Researcher: The target is a putative Crp/Fnr family transcriptional regulator from Verrucomicrobiota, possibly a single domain of it.

Target sequence: MIDASCSCSDLPVREFADGDLIIAKDAQVDALYFLKEGVVSIYRDGEHLTDADEVGTVLGEICVLLGRLPLADVRAKGPVKLYVAENPEVFMRECPEMVLQMARSLAKKVDFMSAYLSDLKRQYSGQDNHLGMVHEVLDSLLNTKD

Starting minibinder: SEQRRRLRRVKRMLESVLEQIDLPEPMRAFLEYAIEYIEEAERSGDIDSEEVEEVLEAASLLALPYLMNV

Predicted starting complex, target first:
């Protein structure tokens, strides 16, 4: 029984306390997580990278879909509740509505990345140092053919 | 030293990205350049220069989206 908001009542909910590790860098990801309540923080080597707090945010999907290991840790920032799909391949085949929600979550991540990279390209334009290489790399990748 | 540990941490991060992700050529070339730059800085002992900091920052900024994708 899956709905479009990632509030499927049929998935088990796990609760996490502040600082709890949800996804570990370099460890195989065997579940999909859907944010029900709270904030998660992404870290590498103790360095905070970003937070996610939008209900329905999906975690672990890129690692599961592409067969990759996480390059960062995911930790709870304060109390967190996640819906957990422990058999991701079976779940994805049996719940097309949740696959659509995963696709929407991925589309939002692509939008964020596009905005981030466009901002970097603009921010480092015209610099005559190694930081100017940010612009050059991104110019080569993003819109040089347009 | 603290700076040497930081350089090694960034180098390992870049190596992990390159290992797991089939990057487009301009990005791959730059991350490889950054790793080589870090290795030369460690060999020469010139680890605190403005140029080293710029390379670390540039590489970290470009790698960040890949790190955030869990």

Modeller: All structures and binding outcomes here are computed, not measured.

Researcher: Is this binder improved by Gln20→Asn + Tyr33→Leu?

Modeller: It appears not; predicted binding worsens. Gln20, in the binder's first helix, hydrogen-bonds to the backbone of target Leu69, while the shorter Asn keeps only a contact with target Leu71. In the second helix, Leu cannot make Tyr33's hydrogen bond to target His130. Either loss could be responsible, and the starting design remains the incumbent.

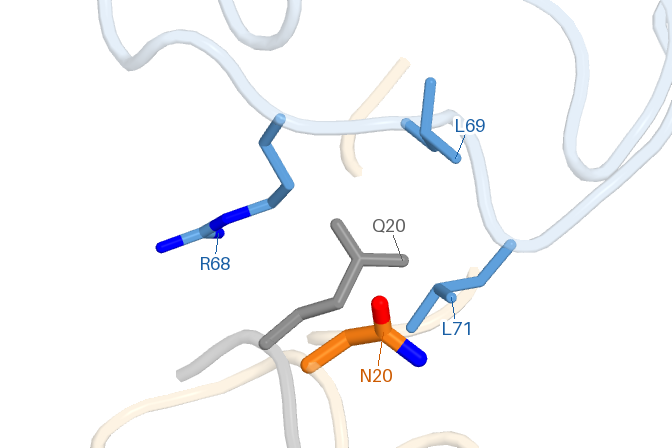
Gln20→Asn beside target Arg68, Leu69 and Leu71, with the old side chain gray, the new one orange and target residues blue. In every panel, a dashed line is a polar contact in that particular model; the description keeps to bonds found in a majority of the models.

Researcher: Does Pro26→Val + Glu54→Trp strengthen binding to the target?

Modeller: No, predicted binding gets much weaker, and the binder sits differently. Pro26, in the second helix, rests against target Ser140 and Leu141, and Glu54, in the third, against target Asn129 and Leu131. Neither replacement finds a stable partner. Trp may be too bulky there, but the mutations can't be separated.

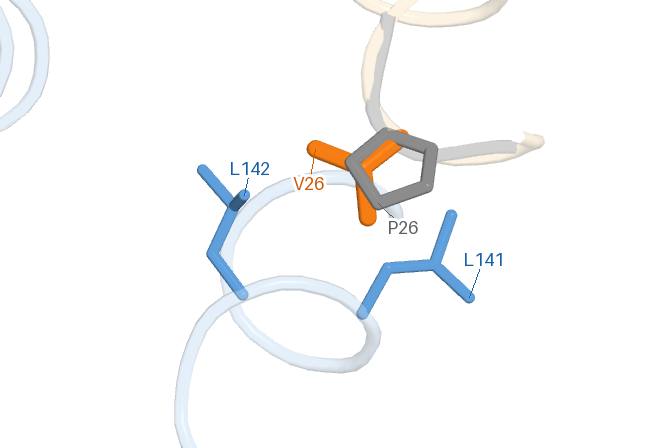
Pro26→Val near target Leu141 and Leu142, with the old binder laid onto the new pose.

Researcher: True or false: Ser16→Asp + Asn69→Met would cost the binder some binding.

Modeller: False; it is predicted to gain binding. Ser16, in the first helix, only grazes the target, whereas Asp forms a salt bridge with target Arg44, despite lying near the like-charged target Asp26. In the binder's tail, Met69 keeps Asn's contact with target Ile62 and adds target Met113, plausibly a better match for these nonpolar neighbours. Either mutation may help, and both enter the incumbent.

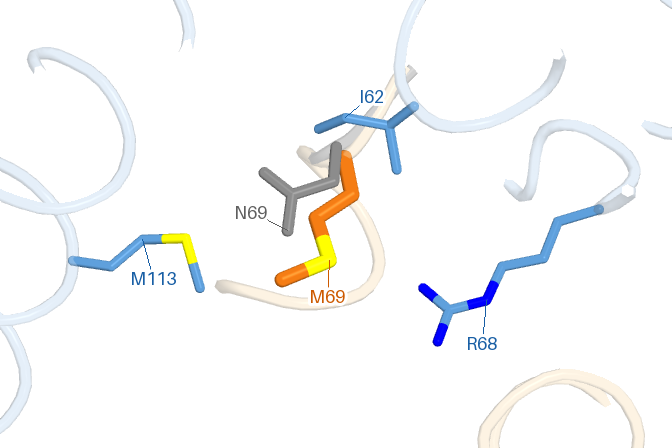
Asn69→Met with target Ile62, Arg68 and Met113.

Researcher: What is your best estimate for Pro24→Lys + Leu67→Ala: does it strengthen, weaken or preserve binding?

Modeller: Weakens, by this estimate. Pro24, in the loop before the second helix, lies against target Leu141, which Lys hardly reaches. Leu67, in the third helix, nestles among target Arg44, Leu49 and Leu71, where Ala makes only glancing contact. Binder Asp16 gains a salt bridge to target Lys25, but the lost packing seems to matter more.

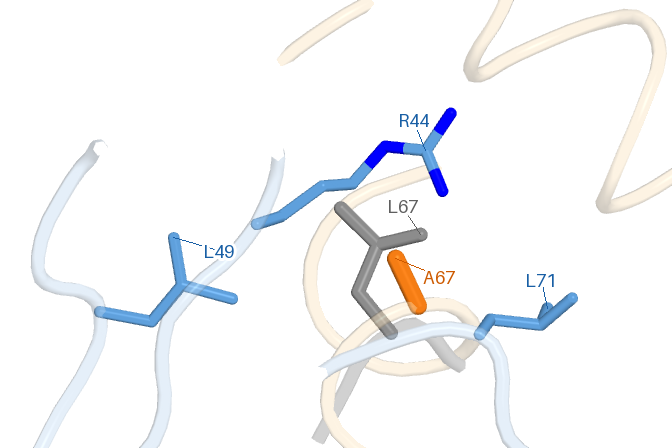
Leu67→Ala with target Arg44, Leu49 and Leu71.

Researcher: Is binding preserved in the Ser60→Tyr + Leu67→Val variant?

Modeller: Preserved and improved, the predictions say. Ser60, in the third helix, has no lasting contact, while the longer Tyr hydrogen-bonds to target Glu47. Val67 still meets target Arg44 and Leu71, and binder Met68 takes up the contact with target Leu49. Target His130 loses binder Tyr33 and Tyr37 but gains a hydrogen bond from binder Glu54. Credit can't be divided between the mutations, and this variant becomes the incumbent.

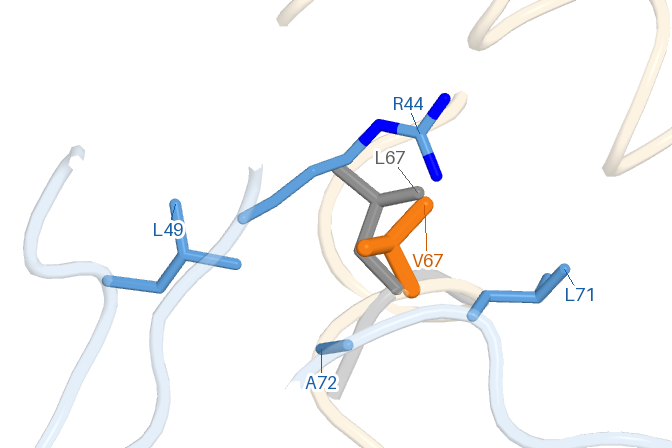
Leu67→Val with target Arg44, Leu49, Leu71 and Ala72.

Researcher: Give a verdict on Glu51→Lys + Leu64→Lys: tighter, looser or the same?

Modeller: About the same, as modelled. Both sit in the third helix. Position 51 touches target His130 with either charge, and Lys64 meets target Leu49 as Leu does, perhaps through its hydrocarbon stem. The incumbent stays.

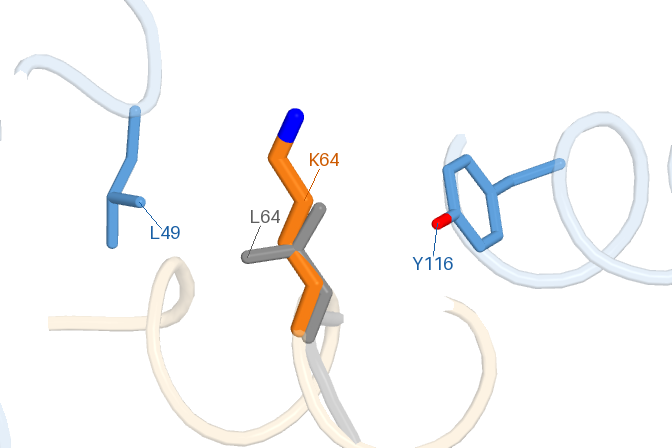
Leu64→Lys with target Leu49 and Tyr116.

Researcher: Is the binder improved by Arg12→Ser + Glu57→Asp?

Modeller: It appears not; the prediction hardly changes. In the first helix, Ser12 hydrogen-bonds to target Arg44, which Arg12 only brushes. In the third, shortening Glu57 gives up its hydrogen bond to target Tyr124 and its contact with target Leu131. Gain and loss may cancel, or neither may matter much.

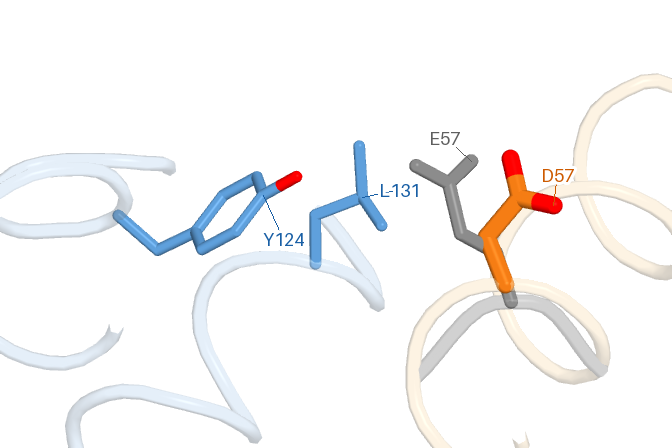
Glu57→Asp with target Tyr124 and Leu131.

Researcher: Does Met27→Phe + Glu54→Asp strengthen binding?

Modeller: No, predicted binding stays about the same. Met27, in the second helix, spans target Val137 and Leu141, while Phe keeps only Leu141. Asp54 retains target Leu131 but loses Glu's hydrogen bonds to target Asn129 and His130. The contacts don't explain why these losses cost so little.

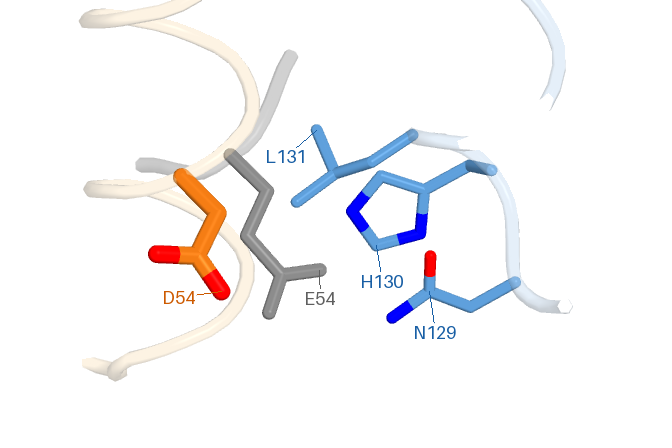
Glu54→Asp with target Asn129, His130 and Leu131.

Researcher: True or false: Ile21→Val + Tyr66→Phe would cost some binding.

Modeller: False; binding is expected to be retained. Val21, just past the first helix, still leans on target Arg68. Phe66, in the third helix, meets target Met113 as Tyr does, suggesting that the hydroxyl is dispensable.

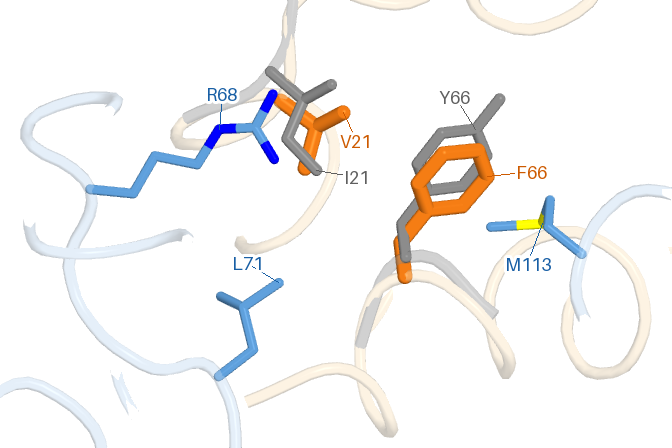
Ile21→Val and Tyr66→Phe with target Arg68, Leu71 and Met113.

Researcher: Would you estimate that Arg12→Ser + Glu54→Asp strengthens, weakens or preserves binding?

Modeller: Preserves it, by this estimate. This time Ser12 only skims target Arg44, so its earlier hydrogen bonding looks unreliable. Asp54 keeps a hydrogen bond to target Asn129, while binder Tyr33 replaces it in bonding to target His130. That histidine seems able to change partners cheaply.

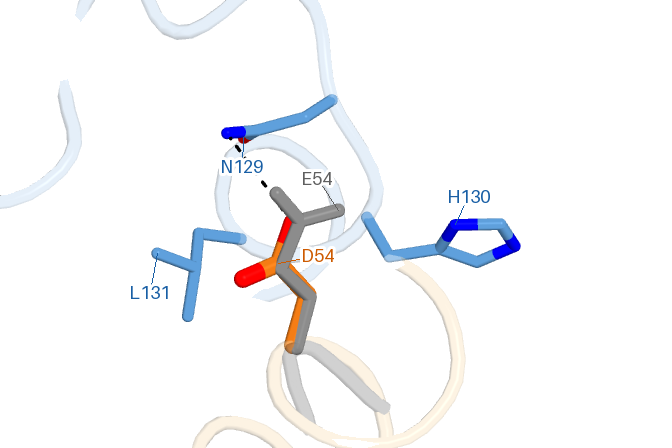
Glu54→Asp beside target Asn129, His130 and Leu131.

Researcher: Is binding preserved with Pro24→Thr + Glu51→Lys?

Modeller: Yes, essentially preserved in the prediction. The compact Thr24 holds Pro's contact with target Leu141, and Lys51 again lies against target His130. Binder Pro26 and Phe30 lose some nearby packing, with no evident penalty.

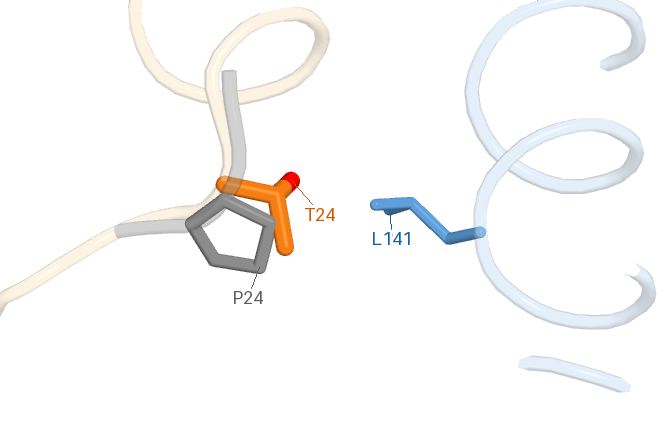
Pro24→Thr with target Leu141.

Researcher: Tighter, looser or the same for Glu54→Gln + Leu64→Phe?

Modeller: The same, as computed. Gln54 stays against target Asn129, His130 and Leu131, though it now hydrogen-bonds only to the His130 backbone, so a negative charge seems unnecessary. The larger Phe64 keeps target Leu49 and reaches target Tyr116, without a net gain.

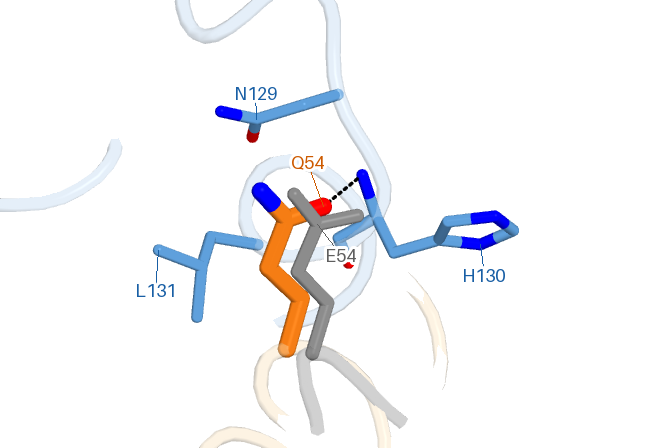
Glu54→Gln with target Asn129, His130 and Leu131.

Researcher: Is the binder improved by Gln20→Asn + Val70→Ala?

Modeller: It appears not; predicted binding worsens. Asn20 lacks Gln's hydrogen bonds with target Arg68 and Leu69. At the binder's C-terminus, Ala70 keeps the backbone hydrogen bond to target Gly60, but loses Val's bond to target Lys109 and its packing against target Ile23 and Val74. Both variants containing Asn20 fare worse, which casts suspicion on it, though it never appears alone.

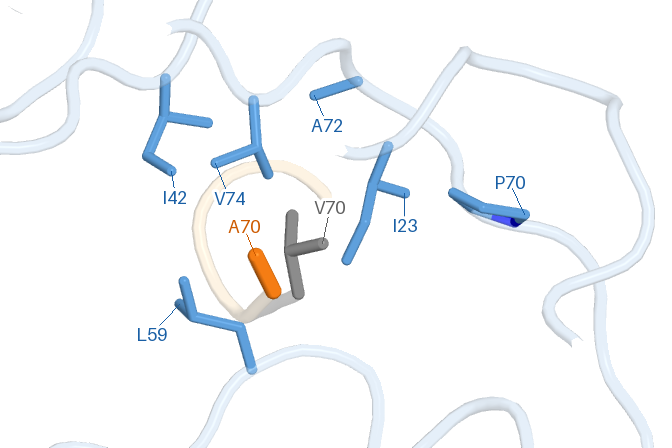
Val70→Ala with target Ile23, Ile42, Leu59, Pro70, Ala72 and Val74.

Researcher: Does Val17→Glu + Tyr33→Leu strengthen binding?

Modeller: No, predicted binding is far weaker, and the binder can't be placed reliably, so there are no new contacts to interpret. In the incumbent, Val17 in the first helix lightly touches target Leu71, and Tyr33 rests on target Met133. A charge at that nonpolar spot might upset the interface or the binder's own fold, but Leu33 also appears in an earlier setback.

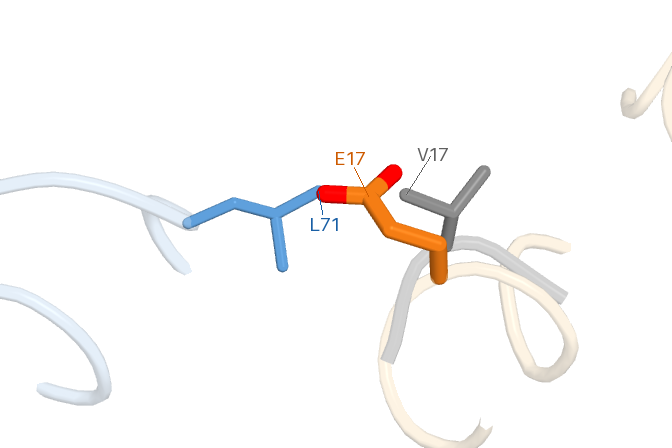
Val17→Glu near target Leu71, with the variant laid onto the earlier design's pose.

Researcher: True or false: Glu51→Lys + Glu54→Asp would cost some binding.

Modeller: False; the model has binding retained. Both new residues touch target His130, and Asp54 also keeps target Leu131. Glu54's hydrogen bonds vanish, but binder Tyr33 again bonds to the histidine, possibly compensating.

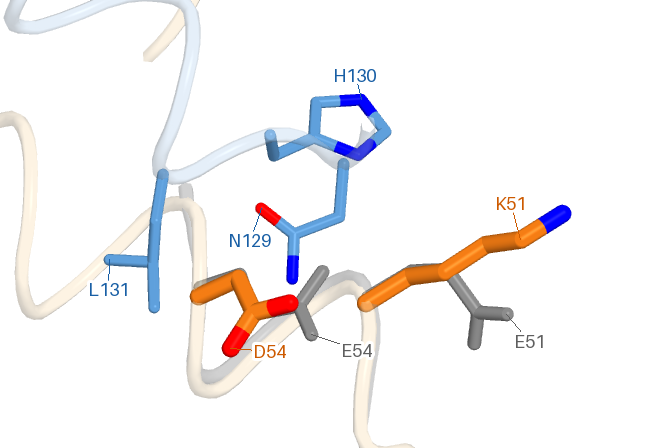
Glu54→Asp and Glu51→Lys with target Asn129, His130 and Leu131.

Researcher: What is your estimate for Leu64→Ile + Val67→His: strengthens, weakens or preserves?

Modeller: Weakens, by this estimate. Ile64 keeps target Leu49. His67 keeps target Arg44 and Leu71 and even hydrogen-bonds to the Leu71 backbone, so its contacts don't explain the decline, although binder Tyr66 does lose target Met113. Since position 64 accepts Lys and Phe, I suspect the polar ring at 67, but neither mutation is isolated.

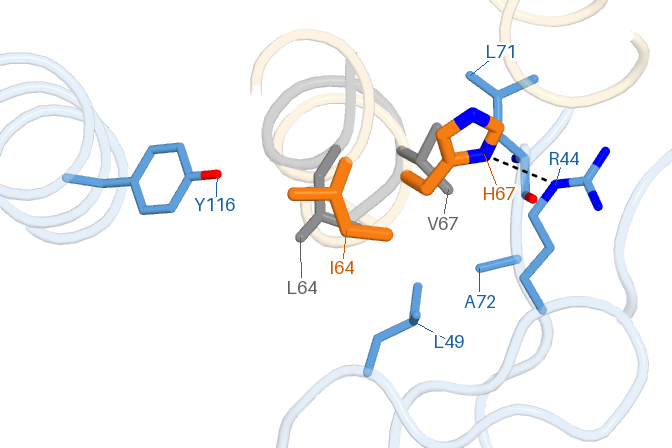
Val67→His and Leu64→Ile with target Arg44, Leu49, Leu71, Ala72 and Tyr116.

Researcher: Which design is best overall?

Modeller: The incumbent, carrying Ser16→Asp + Ser60→Tyr + Leu67→Val + Asn69→Met. It has a confidently modelled interface and is predicted to bind better than the start.

Its sequence: SEQRRRLRRVKRMLEDVLEQIDLPEPMRAFLEYAIEYIEEAERSGDIDSEEVEEVLEAAYLLALPYVMMV

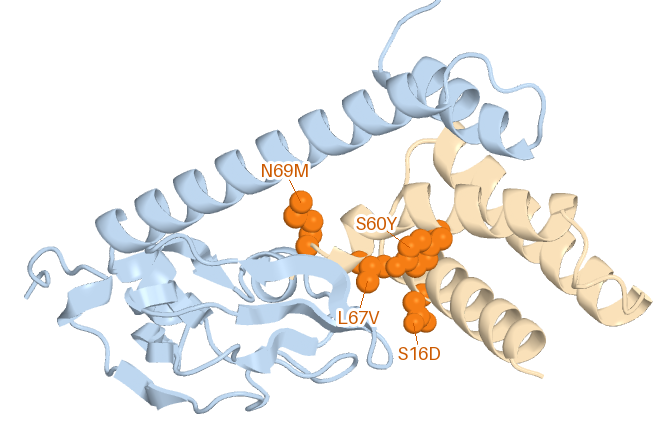
The whole final complex, with the target pale blue, the binder pale orange and side chains that differ from the start as orange spheres.

Researcher: What does this target want from a binder?

Modeller: The predictions favor a broad nonpolar surface. Binder Pro26, Met27, Phe30 and Leu62 cover the target helix bearing Val137 and Leu141, while binder Leu61, Pro65, Met68 and Met69 line the one bearing Phe112, Met113, Tyr116 and Leu120. Much of that rests on contacts alone. Medium aliphatic side chains look suitable at binder position 67, against target Leu71, and at 70, against target Ile23 and Val74.

Among polar contacts, they favor binder Asp16 opposite target Arg44, Gln20 reaching the backbone of target Leu69, and Tyr60 reaching target Glu47. Binder positions 51 and 64 tolerate varied side chains, and 54 accepts Glu, Asp or Gln.

They argue against shortening binder Gln20 or Val70, Ala or His at 67, Lys at 24 and Leu at 33, and most strongly against the variants containing Glu17 or Val26 with Trp54. Every mutation comes paired with another, so each individual preference remains an inference.